The target is the bacterial small ribosomal subunit protein bS20.

Target sequence: MATHKSALKRHRQNLKRRERNRQVKGGIRKGAKRVRMAVEAGDIELAQEWLAITIKRLDKAAEKGVIHKNNAARRKSRLTRLVNQAAAAQAQ

Starting antibody Fv, numbered sequentially along each chain: VH: QVQLVESGGGVVRPGRSLRLSCAASGFSLADRDMNWVRQAPGKGLEWVAYINYDGSEKYYRDSVKGRFTISRDDSKNTLYLQMNSLRTEDTAVYYCARSRIRYIGRGELAETLNVWGLGTTVTVSS VL: DIVMTQSPLSLSVTPGEPASISCRSSQSLVSSKGTNLLDWYLQKPGHSPQLLIYLAANRFSGVPDRFSGSGSGTEYTLKISRVEAEDVGVYYCMQTFEWPWTFGQGTKLEIK

The structures and binding effects described here may be plausible, but all are computed rather than measured.

Q: Is heavy R32K predicted to bring stronger binding than the starting design's?

A: No, predicted binding weakens. Neither design docks reliably, so contacts cannot explain why. The start remains the incumbent, the best design so far.

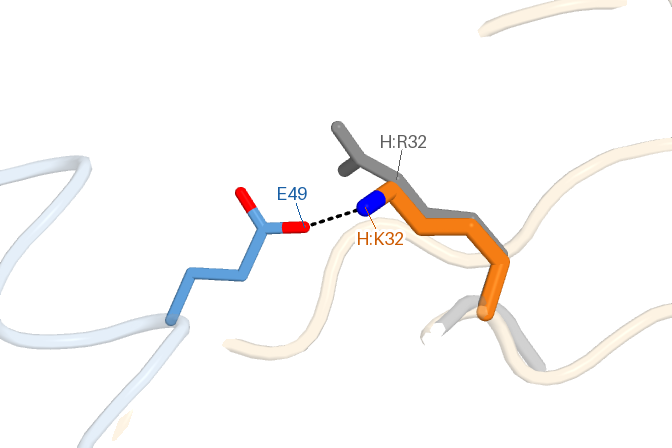
Heavy R32K near target E49, the old binder overlaid on the new pose, with the old side chain gray, the new orange and target residues blue. Here and below, any dashes link polar atoms that lie close in one sampled model; only those that persist from model to model count as bonds in the text.

Q: Does the heavy R98K and I101E design show enhanced predicted affinity?

A: No, it is diminished. With no dependable pose, neither mutation can be singled out.

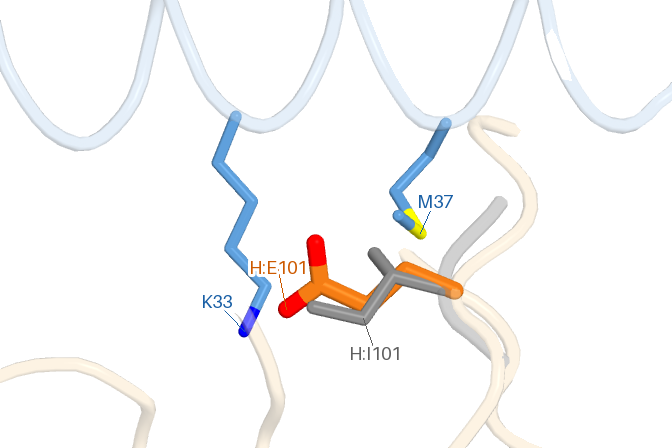
Heavy I101E with target K33 and M37, the old binder overlaid on the new pose.

Q: Gain, loss or no change from heavy L109D?

A: A predicted loss. A hydrophobic side chain becomes acidic, but the pose remains too uncertain to interpret.

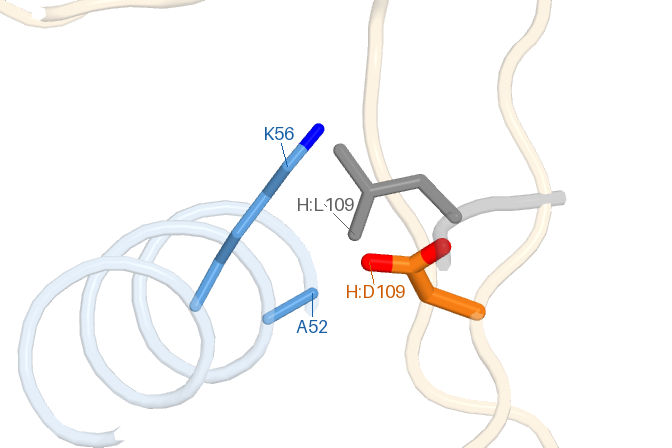
Heavy L109D with target A52 and K56.

Q: Does heavy R98H help or hurt?

A: It helps in the prediction, and this design becomes the incumbent. A credible pose emerges, in which heavy H98 of CDR-H3 only grazes target E49. So slight a contact explains little; histidine may instead help the loop settle.

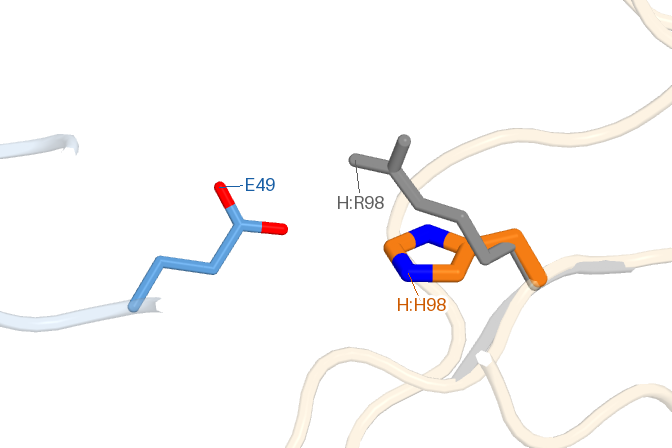
Heavy R98H with target E49, the old binder overlaid on the new pose.

Q: Is complex formation favoured or disfavoured by heavy D31Y with D33T?

A: Strongly favoured in the model, and both CDR-H1 mutations are carried forward. Heavy D31 forms salt bridges with target K30, R34 and R57 and rests against W50. Tyrosine gives up those bridges, lying against target R34 and W50 with a backbone hydrogen bond to W50. Heavy D33T loses a bridge to target K56 and makes no lasting contact.

The pose also shifts. Heavy R32 gains a bridge to target D43 and packing against L46, heavy Y53 moves from target K56 and R57 to W50, and heavy Y50 loses its hydrogen bond to target K56. Packing around target W50 may outweigh the lost charge pairs, though the two mutations are not separated here.

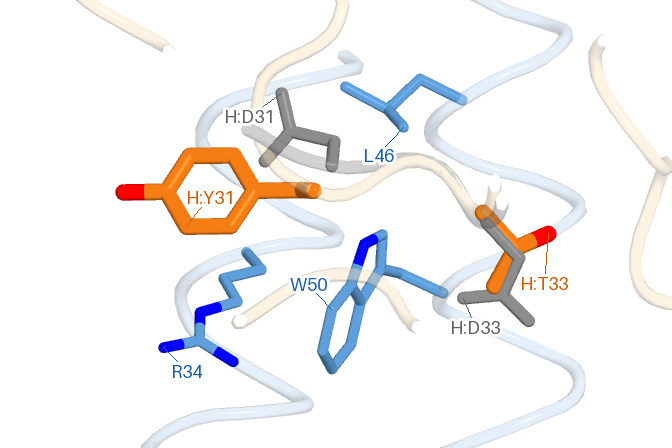
Heavy D31Y and D33T with target R34, L46 and W50, the old binder overlaid on the new pose.

Q: Do heavy S99A and I101L bring stronger predicted binding than the incumbent's?

A: No, it weakens greatly. Heavy position 99 still just brushes target E49, and leucine keeps isoleucine's backbone hydrogen bond to E49 and packing against I53. The contacts leave the drop unexplained, although isoleucine's branching near the backbone may help shape CDR-H3.

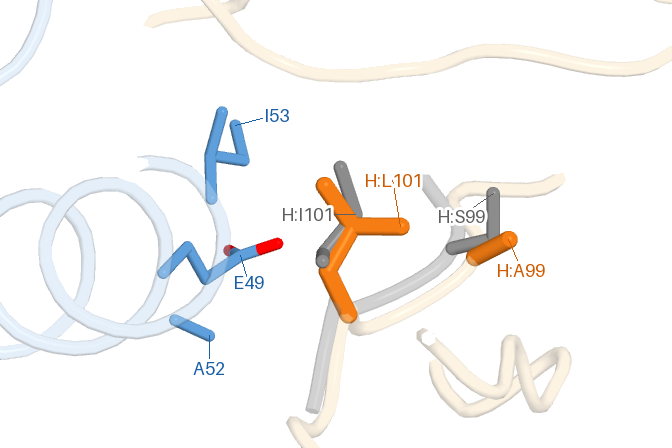
Heavy I101L and S99A with target E49, A52 and I53.

Q: Does the heavy Y31I and R106G design show enhanced predicted affinity?

A: No, it is diminished. Isoleucine keeps tyrosine's contacts and adds target L46. Glycine loses arginine's faint touch on target D59, which heavy Y103 now leans against. The added contacts do not account for the loss.

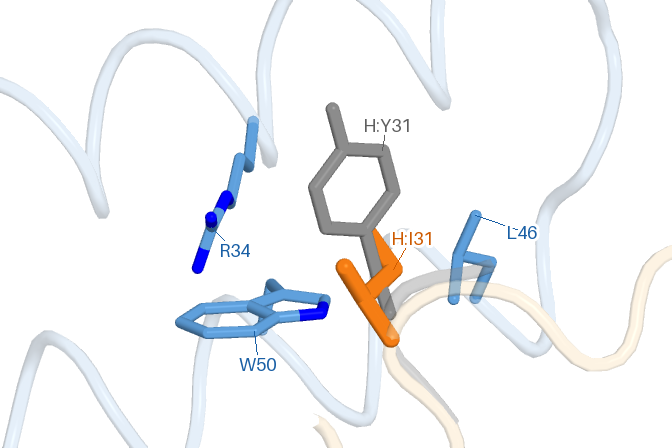
Heavy Y31I with target R34, L46 and W50.

Q: Gain, loss or no change from heavy H98R with Y103R?

A: A computed loss. Heavy H98R trades the incumbent's hydrogen bond to target E49 for a salt bridge with E45. Heavy Y103R keeps target A52 and I55, loses K56 and replaces a hydrogen bond to D59 with a bridge. Heavy R100 also engages target E45, and heavy R106 settles against target D59. The extra charge pairs seem a poor substitute for the two rings.

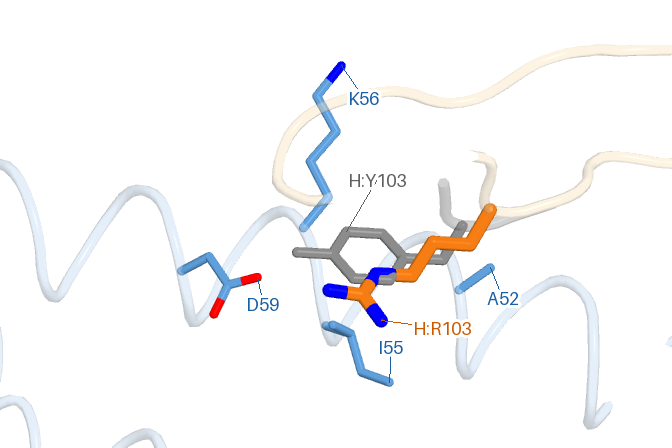
Heavy Y103R with target A52, I55, K56 and D59.

Q: Does heavy H98R with I101P help or hurt?

A: It hurts predicted binding badly, and no reliable pose remains. In the incumbent, both positions hydrogen-bond to target E49. Proline lacks a backbone NH and constrains the loop, which could disrupt that arrangement, though its effect is not isolated.

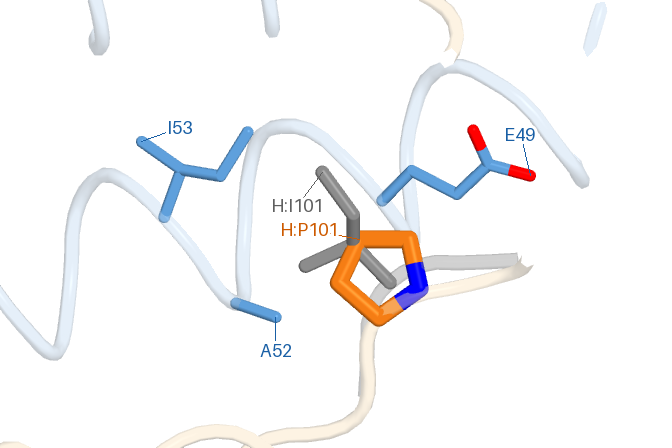
Heavy I101P with target E49, A52 and I53.

Q: Is complex formation favoured or disfavoured by heavy G107D?

A: Disfavoured in the model. This CDR-H3 glycine only skims target K56, D59 and K60. Aspartate gains a bridge to K60 and a backbone hydrogen bond to D59, but sits near acidic target E63, while heavy Y103 loses target K56. Repulsion and lost packing plausibly outweigh the new bonds.

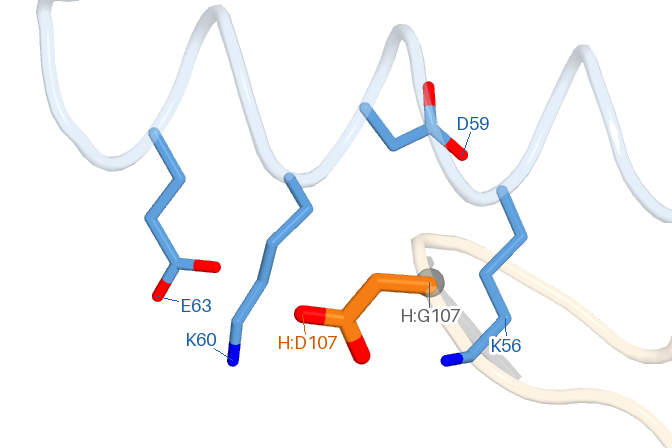
Heavy G107D with target K56, D59, K60 and E63.

Q: Do heavy Y31D and Y103R bring stronger predicted binding than the incumbent's?

A: No, it weakens sharply. Aspartate keeps tyrosine's contacts and adds a bridge to target R34. Arginine again bridges to target D59 and loses K56, while heavy R106 approaches like-charged target K76. Removing two aromatic rings probably costs more than the bridges return.

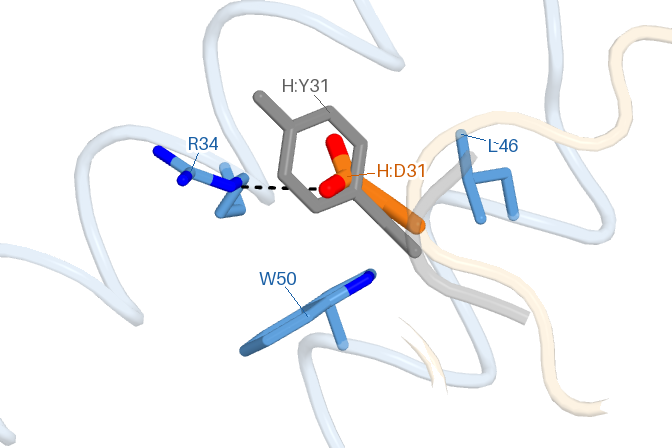
Heavy Y31D with target R34, L46 and W50.

Q: Does the heavy I101N design show enhanced predicted affinity?

A: No, it is greatly diminished, and the pose becomes uncertain. Isoleucine lies against target I53 while bonding to E49 through the backbone. Polar asparagine is presumably a poor partner for I53, and this single mutation shows that the side chain matters.

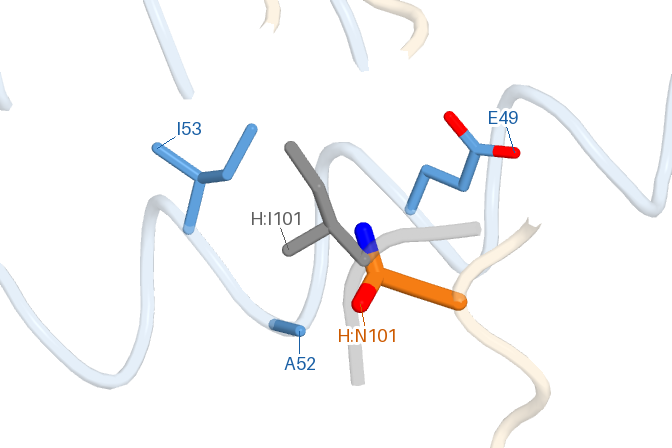
Heavy I101N with target E49, A52 and I53.

Q: Gain, loss or no change from heavy R32K on the present incumbent?

A: A large predicted loss. Arginine bridges both target D43 and E49 while resting on L46. Lysine retains D43 and L46 but loses E49, suggesting that spanning both acids takes arginine's broad guanidinium group.

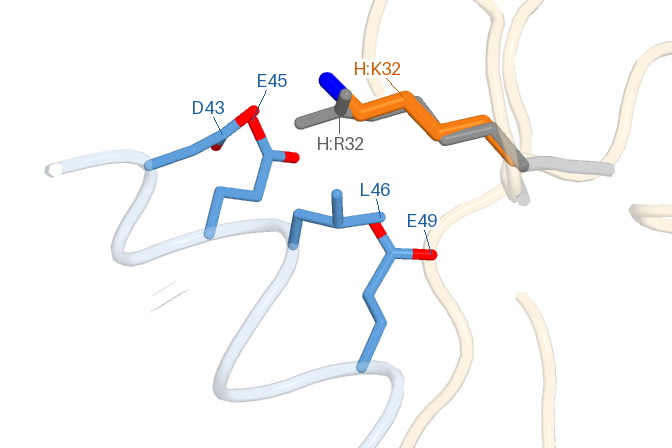
Heavy R32K with target D43, E45, L46 and E49.

Q: Does heavy R32V with H98N help or hurt?

A: It hurts severely in the prediction, leaving no trustworthy pose. Valine cannot make arginine's bridges to target D43 and E49, and asparagine may not reproduce histidine's hydrogen bond to E49. Either could contribute.

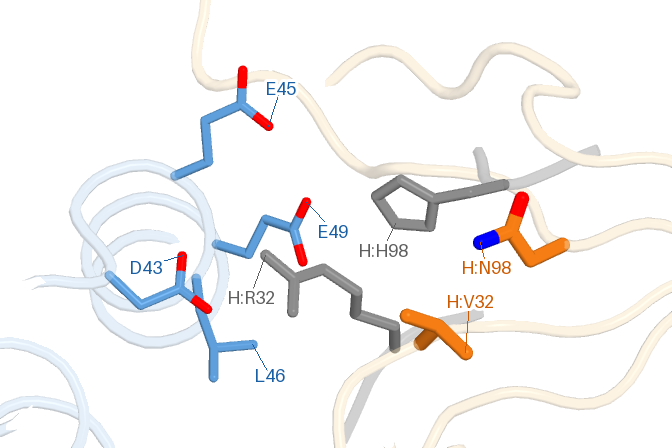
Heavy R32V and H98N with target D43, E45, L46 and E49.

Q: Is complex formation favoured or disfavoured by heavy Y31F with R100H?

A: Favoured in the model, making this design the incumbent. Phenylalanine preserves the contacts with target R34 and W50, so tyrosine's hydroxyl appears dispensable. Histidine drops arginine's hydrogen bond to target Q48 but stays against E49, where heavy I101 now also packs. Neither mutation can be credited alone.

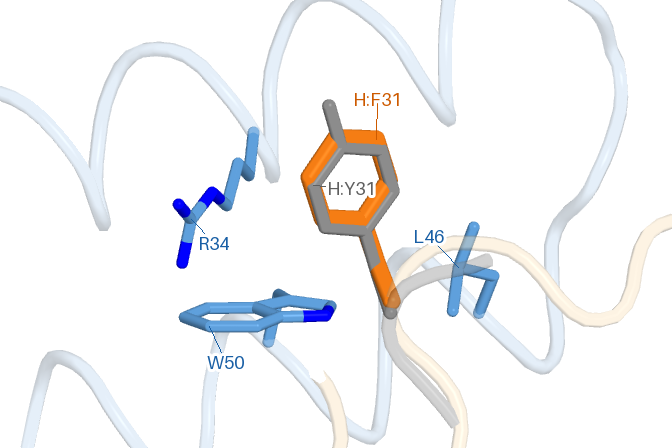
Heavy Y31F with target R34, L46 and W50.

Q: Do heavy R102E and Y103F bring stronger predicted binding than the incumbent's?

A: No, it weakens greatly, and docking becomes unreliable. Heavy R102 hardly meets target A52, but an acid there may suit this partly acidic helix poorly. Phenylalanine lacks the hydroxyl with which heavy Y103 can bond to target D59. Either change could be responsible.

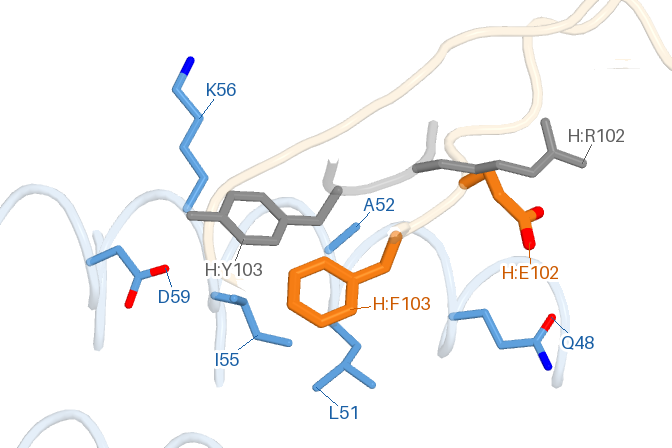
Heavy Y103F and R102E, overlaid on the earlier design's pose, with target Q48, L51, A52, I55, K56 and D59.

Q: Does the heavy H100Y design show enhanced predicted affinity?

A: No, it is much diminished, with no dependable pose. Histidine fits against target E49, and the larger tyrosine may not, though no contacts confirm this.

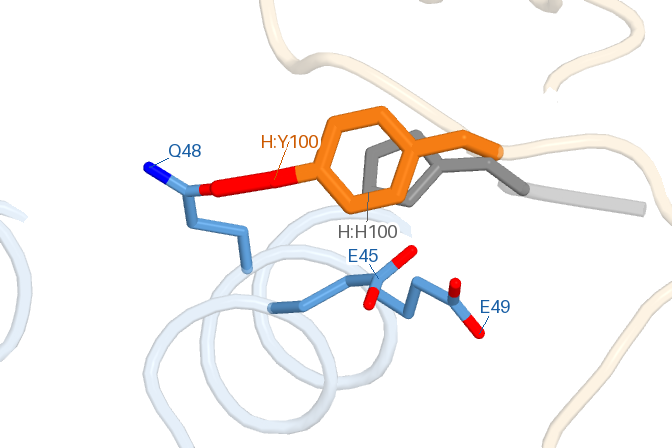
Heavy H100Y with target E45, Q48 and E49.

The best design overall carries heavy D31F, D33T, R98H and R100H, and is predicted to bind far better than the start.

Its sequence: VH: QVQLVESGGGVVRPGRSLRLSCAASGFSLAFRTMNWVRQAPGKGLEWVAYINYDGSEKYYRDSVKGRFTISRDDSKNTLYLQMNSLRTEDTAVYYCAHSHIRYIGRGELAETLNVWGLGTTVTVSS VL: DIVMTQSPLSLSVTPGEPASISCRSSQSLVSSKGTNLLDWYLQKPGHSPQLLIYLAANRFSGVPDRFSGSGSGTEYTLKISRVEAEDVGVYYCMQTFEWPWTFGQGTKLEIK

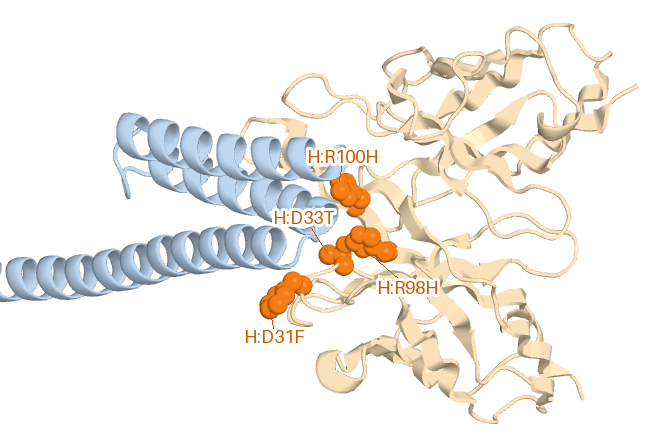
The final complex, with the target pale blue, the binder pale orange and side chains that differ from the start as orange spheres.

The predictions favour a heavy chain that combines packing along the target helix with precise polar contacts around target E49. In CDR-H1, they favour an aromatic ring at heavy 31 against target R34 and W50, and arginine at heavy 32 bridging target D43 and E49. In CDR-H2, heavy Y53 covers target W50 and I53 and hydrogen-bonds to R57.

In CDR-H3, the preferred design has histidines at heavy 98 and 100 beside target E49, and isoleucine at heavy 101 against target E49 and I53. Tyrosine at heavy 103 lies across target A52, I55 and K56 and bonds to D59, while leucine at heavy 109 covers target A52, I53 and K56.

The predictions disfavour lysine at heavy 32, tyrosine at heavy 100 and aspartate at heavy 107 or 109, and every design replacing heavy I101 or Y103 fares worse. They also caution against trading ring packing for extra salt bridges.